# A nanobody interface on a tRNA-specific adenosine deaminase

The surface covered by the nanobody combined a β-strand, the face of an adjacent helix, and a second helix running into the target's C-terminal tail. The target was a tRNA-specific adenosine deaminase from Actinomycetota. All structures and outcomes described here were computed by a predictive model, and none was measured in the laboratory.

Target sequence: MRRALEVAGSAGAAPSEVRNEREASHDPTAHAEIVALRGAARAAGSWRLAGCTLVVTLEPCTMCAGALVLARIDRLVFGAWEPRTGAVGSLWDVVRDRRLNHRPEVHSGVLEAECAALVRDFFQGHR

Starting nanobody: QVQLQESGGGLVQAGSSLRLACAATGSISRIDAMGWYRQAPGKQRGMVAIIYDDGGIVYADSVKGRFTISRDNAKNTVYLQMNSLKPEDTATYYCHALIERRVGEIILYISYWGQGTQVTVSS

In silico complex, binder last:
């Protein structure tokens, strides 16, 4: 069941940042999620991002959903569904298929204001 | 790379005090929380104390009033002052940090663990 009641993150989103990255670098894959995963991996010294929670305002597209699985992200938290491009249930689900060797825990419909509390709960429970 | 380095563990008698320290070093963007967890042999790892970036603090009931967590933001270091130690406090103590990386509207929360420091309290 969808729990998203408000798309607060998308209202505050700055889509021009993602678009500027792709244009400036001539990289059609330079979505914010990809840039974030790459930066985190560099900081960790590992391609595996175990112990990571990825929080996004909008349901990841097919490319980004696949990337977070390959990066071994533990949890995905997103606010709003994206019916045209979303790959975590809208068009299809590329992160929870039983044939995958890694499947993140998914929390959909989480408002931006709720995200900090949710992540604190994960931290306190060491999960 | 981000690393957590614990120090200050040891063997002490019941009623004694110890002070643990955990320094976070490396490519650190923003620390959302730091805290201490402990695990005795045969038991699950459990939260001891957490301090958040906004100054909020949480303690496990078993240590409330005896342990005090504090932070030196300039050094990215968290401390655990452990007073009135009991044999039940014997465990490996792990530093745990939650670090935030932001790219536009995207937030990655990354959990790091230290290697642990042994605290043994004899009666």
């Amino acid at each position: 069941m969808r729990r998203a009641l408000e798309v607060a993150g998308s209202a505050g989103a700055a889509p021009s940042e993602v678009r500027n990255e792709r244009e400036a670098s001539h990289d059609p894959t330079a979505h914010a999620e990809i840039v974030a995963l790459r930066g985190a991996a560099r900081a960790a010294g590992s391609w595996r991002l175990a112990g990571c929670t990825l929080v996004v305002t909008l349901e990841p597209c097919t490319m980004c959903a696949g990337a977070l699985v390959l990066a071994r992200i533990d949890r995905l938290v997103f606010g709003a569904w994206e019916p045209r491009t979303g790959a975590v249930g809208s068009l299809w689900d590329v992160v929870r298929d039983r044939r995958l060797n890694h499947r993140p825990e998914v929390h959909s419909g989480v408002l931006e204001a709720e995200c900090a509390a949710l992540v604190r709960d994960f931290f306190q429970g060491h999960r | 790379q981000v690393q957590l380095q614990e120090s200050g563990g040891g063997l002490v008698q019941a009623g004694s005090s110890l002070r643990l320290a955990c320094a976070a070093t490396g490519s650190i963007s923003r620390i959302d929380a730091m805290g201490w967890y402990r695990q005795a042999p045969g038991k699950q790892r459990g939260m001891v104390a957490i301090i958040y970036d906004d100054g909020g603090i949480v303690y496990a009931d078993s240590v409330k009033g005896r342990f005090t967590i504090s932070r030196d933001n300039a050094k990215n270091t968290v401390y655990l002052q452990m007073n009135s130690l009991k044999p039940e406090d014997t465990a490996t103590y792990y530093c745990h940090a939650l670090i935030e990386r932001r790219v536009g509207e995207i937030i990655l929360y990354i959990s790091y663990w230290g290697q642990g420091t042994q605290v043994t309290v004899s009666s």

Residues were numbered sequentially along each chain, without an antibody numbering scheme. In the starting model, the binder's CDR3 paired with the target strand around T53 and V55 and lay against the helix spanning A32 to A44. CDR2 and nearby binder residues met target R120, F123 and Q124. Each variant was compared with the reference, the best design up to that point, and all substitutions were made in the binder.

## The CDR3 strand and its surroundings

The first variant carried Y109→T. The tyrosine had formed a backbone hydrogen bond with target T53 and packed against V55 and V119. The substitution was predicted to be damaging. Threonine kept the backbone bond and the V119 contact but no longer reached V55, suggesting that the ring was useful because it spanned both valines.

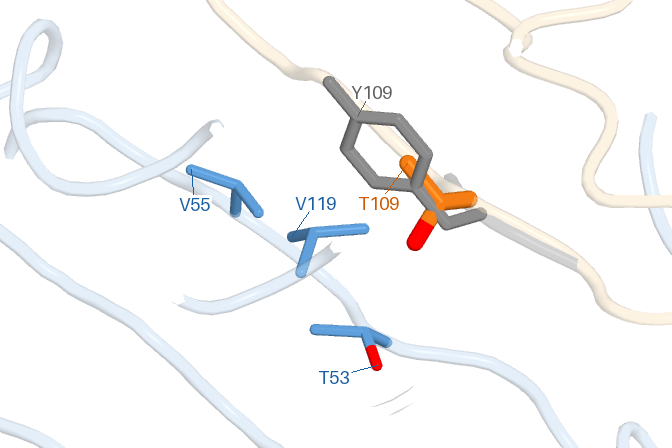
Y109→T beside target T53, V55 and V119, with the old side chain in gray, the new one in orange and target residues in blue. Only one of the repeated predictions is pictured each time, with dashes for its possible hydrogen bonds; only those that persist from model to model count as bonds in the text.

I106→S was combined with Y112→H. The isoleucine had rested against target A32, E33, A36 and V56, while the tyrosine only grazed A44. The pair was predicted to be tolerated, and the reference stayed as it was. Serine gave up A36 and V56, but histidine settled against A44 and binder E105 gained a backbone bond to target T57, so losses and gains may have cancelled.

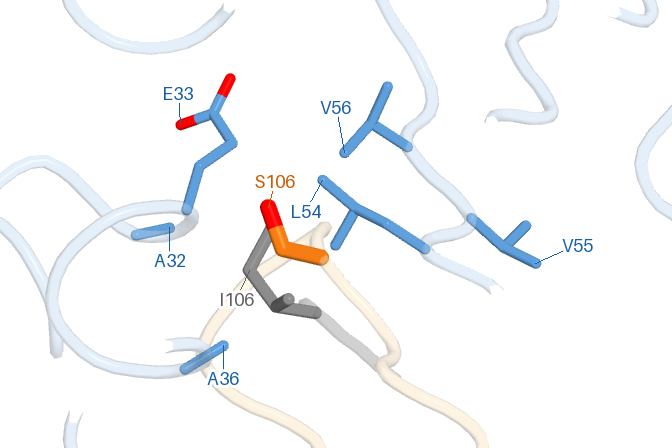
I106→S near target A32, E33, A36 and V56.

The same isoleucine was next changed by I106→V, together with I110→M at a position that touched target C52. This variant was predicted to stabilize the complex and became the reference. Valine retained all of the isoleucine's partners except A36, and methionine reached target A40 as well as C52. Hydrophobic packing may have been better distributed, although neither substitution could be credited alone.

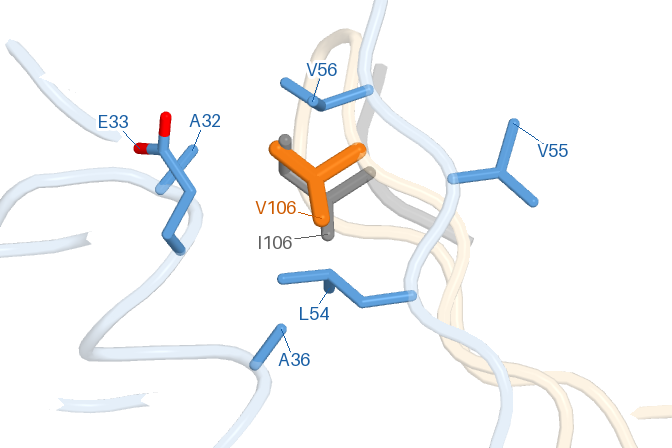
I106→V near target A32, E33, A36 and V56.

A97→S and Y109→K altered an alanine at the fringe of target F123 and the tyrosine lying across V55 and V119. Together they were predicted to be harmful. Serine remained peripheral, while lysine kept the backbone bond and packed on T53 and V119 without touching V55. The resemblance to the threonine variant pointed to position 109 as the likelier cause.

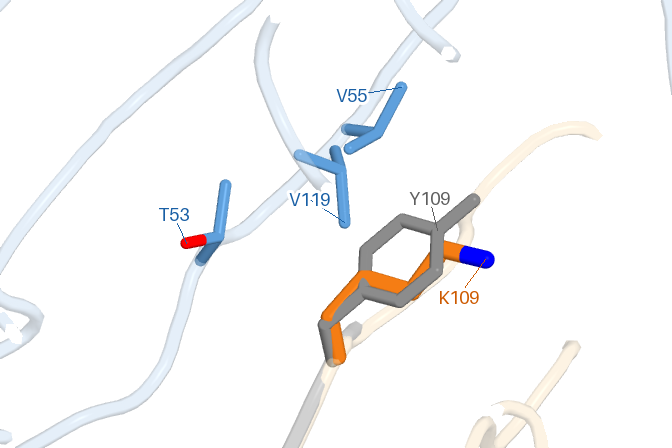
Y109→K beside target T53, V55 and V119.

R30→S, in CDR1, was paired with I107→S. The arginine had no persistent target contact, and the isoleucine was held by a backbone hydrogen bond to target V55. The prediction was essentially neutral, and the pair was not retained. Serine 107 made the same bond, as expected of an interaction that does not involve the side chain.

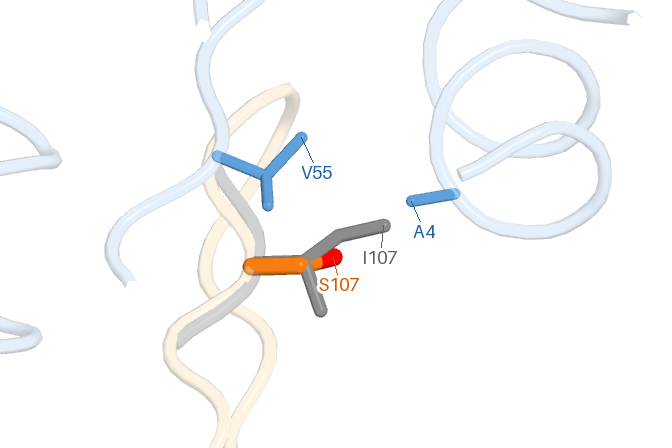
I107→S near target A4 and V55.

R101→L and E105→S removed opposite charges from CDR3. The arginine had packed on target G39, and the glutamate had both packed on and hydrogen-bonded to T57. These substitutions were predicted to be harmless, leaving the reference unchanged. Leucine lay along target A36, G39 and A40, and serine preserved a hydrogen bond to T57, so neither charge appeared essential.

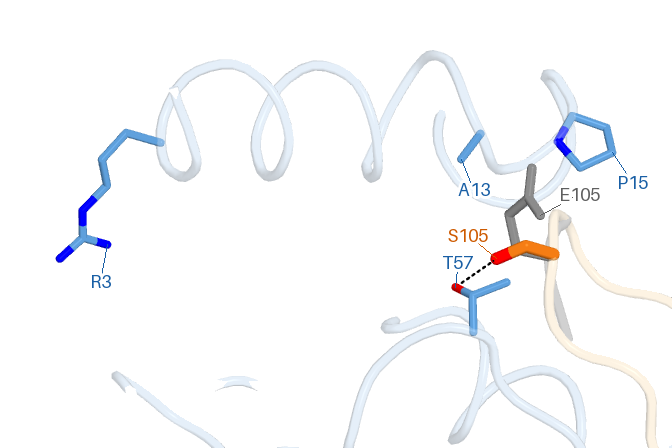
E105→S among target R3, A13, P15 and T57.

In the following variant, L108→I accompanied S111→I. The leucine had been lodged against target L37, A40 and L54, and the serine against G51. The combination was predicted to be tolerated but was not carried forward. Isoleucine 108 exchanged L37 for C52, and isoleucine 111 still met G51. One aliphatic side chain could apparently stand in for another between the target's helix and strand.

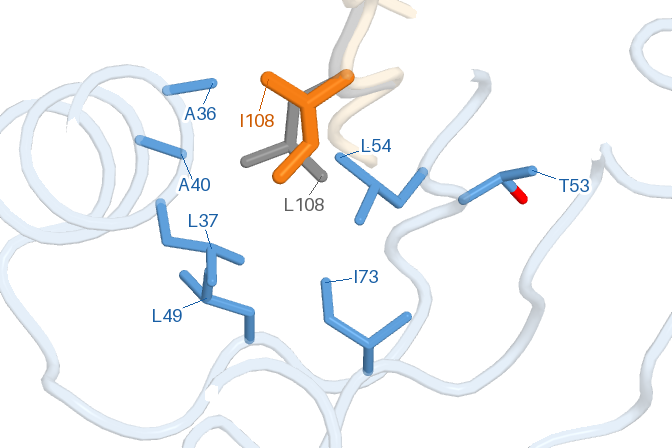
L108→I among target A36, L37, A40 and L54.

I107→S then returned alongside D32→S in CDR1. The isoleucine had supplied its backbone bond to target V55, whereas the aspartate had no lasting partner on the target. The variant was predicted to be advantageous and became the reference. Neither serine added a contact, but binder V2 and S27 now packed on target A43, and binder Y37 bonded to the backbone of target Q124. Since I107→S had brought no gain with R30→S, an indirect effect of D32→S was plausible, though it was never tested alone.

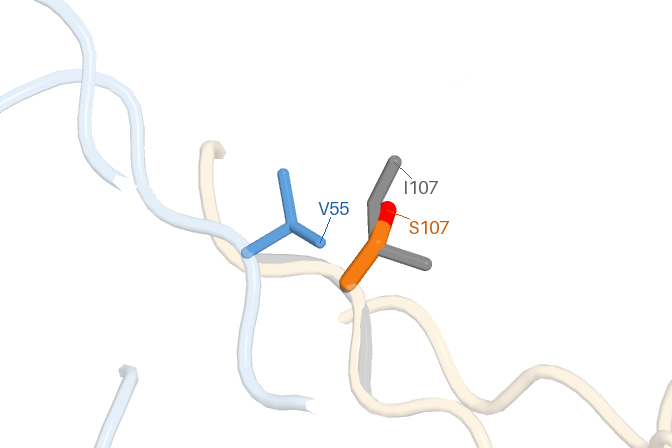
I107→S beside target V55.

## CDR2 and the flanks of the CDR3 strand

I50→F and Y52→S were introduced together in CDR2. The isoleucine had packed on target F123 and Q124, while the tyrosine lay against R120 and hydrogen-bonded to Q124. The pair was predicted to destabilize the complex severely. Phenylalanine kept the isoleucine's partners and added R120, but serine scarcely reached R120 and lost the Q124 bond. Binder V2 also lost its hold on target A43. Removal of the tyrosine, crowding by the phenylalanine, or both could have been responsible.

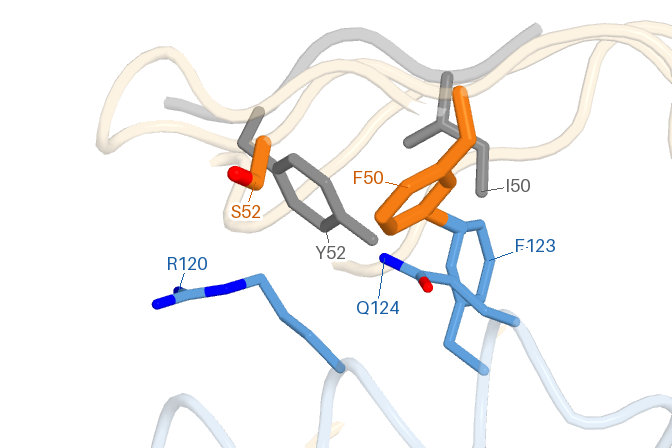
I50→F and Y52→S against target R120, F123 and Q124.

E105→W replaced a residue that, in this reference, packed on target T57 and shared a backbone hydrogen bond with it. The model predicted a harmful effect. Tryptophan touched target V7, P15 and T57, but the backbone bond disappeared, as did the one between binder S111 and target G51. Accommodating the large ring probably disturbed the strand pairing at both ends.

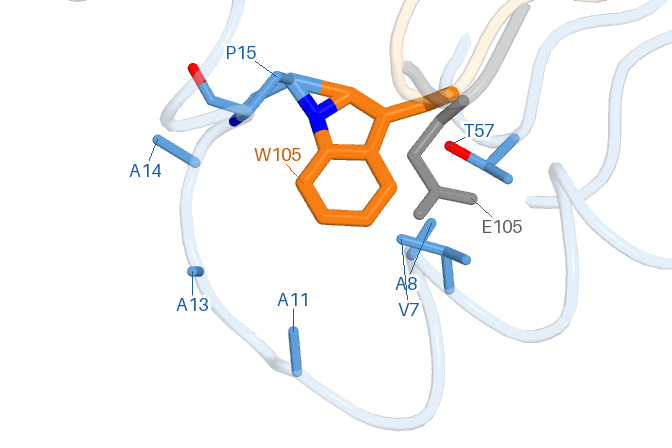
E105→W among target V7, P15 and T57.

Y109→N and S111→Q changed two residues whose backbones bonded to target T53 and G51, the tyrosine also covering V55 and V119. This variant was predicted to be highly damaging. The model could not place it on the target with confidence, so no new contacts could be assigned. A small polar residue at 109 would be expected to cover the valines poorly, but the glutamine's share in the result was unknown.

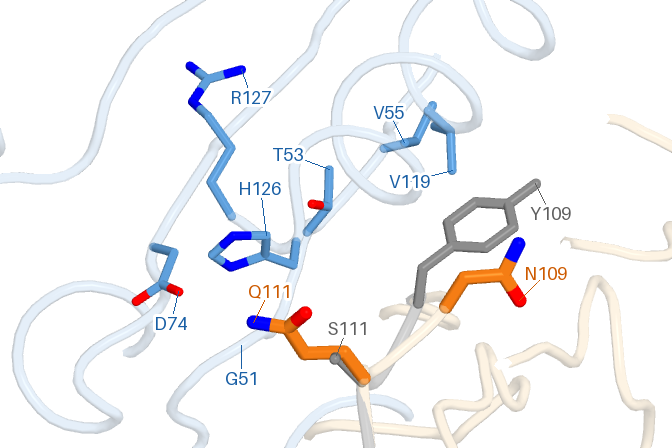
Y109→N and S111→Q, laid onto the earlier design's pose, near target G51, T53, V55 and V119.

## The target's tail, helices and strand

H96→R altered the base of CDR3, where histidine had packed on target F123 and H126. The substitution was predicted to be helpful, and the variant became the reference. Arginine preserved both contacts and added hydrogen bonds to the backbone of target F123 and R127, although binder Y37 lost its bond to target Q124. The long side chain and its guanidinium group seemed well suited to the carbonyl oxygens exposed where the helix ended.

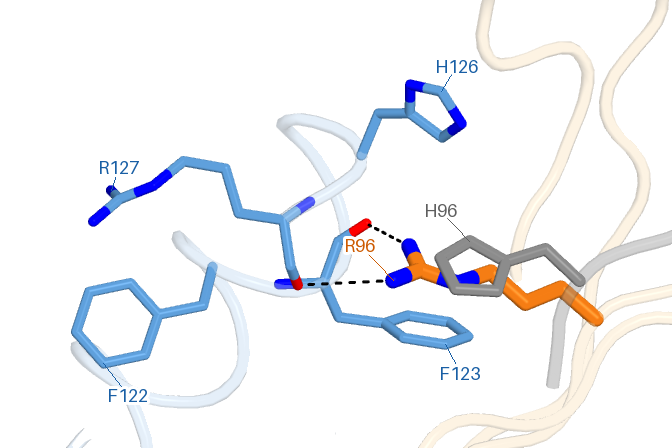
H96→R beside target F122, F123, H126 and R127.

L108→Y was made where leucine now contacted target A36, L37, A40, C52 and L54. It was predicted to destabilize the complex. Tyrosine gained a hydrogen bond to the A40 backbone but lost L37 and C52, and binder V2 and S27 no longer packed on target A43. Given the earlier tolerance of isoleucine, the site appeared to suit a compact aliphatic group better than a long aromatic one.

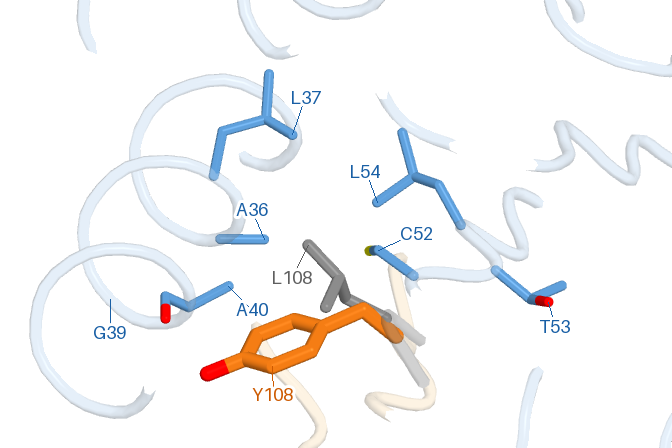
L108→Y among target A36, L37, A40, C52 and L54.

Y52→R and D53→S changed two binder neighbors of target R120. The tyrosine had packed on it while bonding to Q124, and the aspartate had formed a salt bridge with it. The predicted effect was strongly harmful. Serine made no stable contact, the Q124 bond was gone, and the new arginine brought a positive charge close to R120. Attraction had probably given way to repulsion, though the two contributions could not be separated.

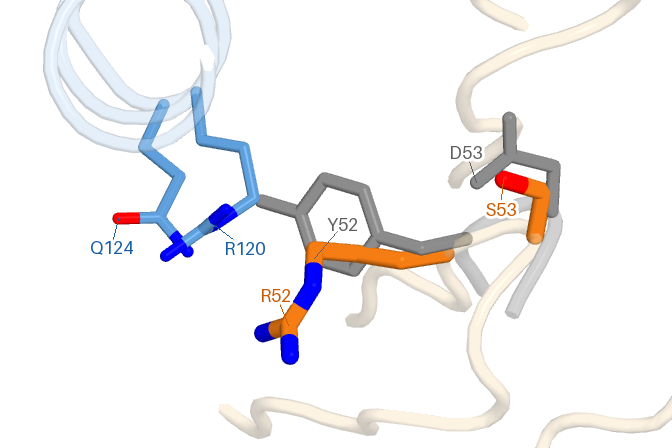
Y52→R and D53→S facing target R120 and Q124.

Y109→L placed an aliphatic residue where tyrosine had bonded to the backbone of target T53 and bridged V55 and V119. It was predicted to be damaging. Leucine retained the backbone bond and V119 but missed V55, and the salt bridge between binder D53 and target R120 also lapsed. Hydrophobicity alone seemed insufficient without the reach of the ring.

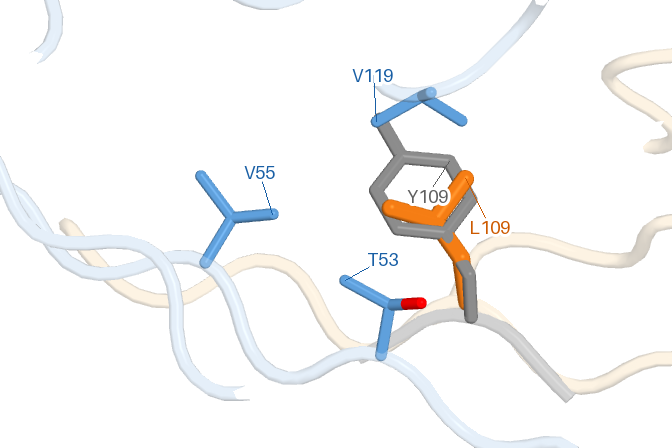
Y109→L beside target T53, V55 and V119.

## The interface as a whole

The best design was the reference established by H96→R, which also carried D32→S, I106→V, I107→S and I110→M. Its interface was modelled with confidence and was predicted to be far more favorable than that of the starting nanobody.

Final nanobody: QVQLQESGGGLVQAGSSLRLACAATGSISRISAMGWYRQAPGKQRGMVAIIYDDGGIVYADSVKGRFTISRDNAKNTVYLQMNSLKPEDTATYYCRALIERRVGEVSLYMSYWGQGTQVTVSS

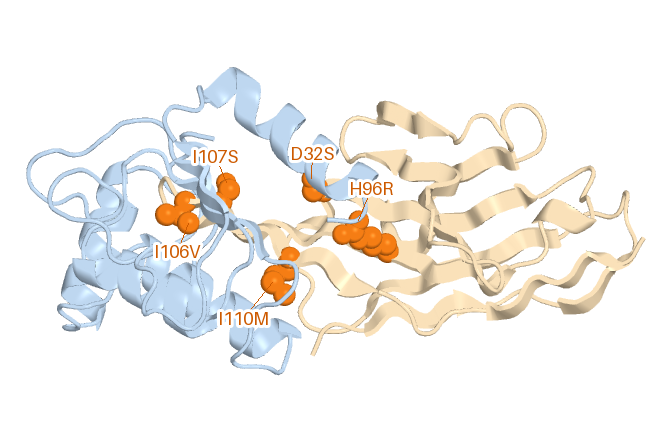
The final complex, with the target in pale blue, the binder in pale orange and the side chains that differ from the start as orange spheres.

For this target, the predictions favored a CDR3 paired through its backbone with target G51, T53, V55 and T57. Along that strand, they favored tyrosine at binder position 109 to span the target's valines, a compact aliphatic residue at 108, and valine and methionine together at 106 and 110. Serine sufficed at 107. At the target's C-terminal end, the preferred arrangement had binder Y52 against R120 and Q124, the aspartates at 53 and 54 paired with R120, hydrophobic packing around F123, and arginine at 96 reaching the backbone of the tail. The predictions argued against bulky aromatics at 105 or 108, positive charge facing R120, and replacing either tyrosine at 52 or 109, even when the variant offered new contacts.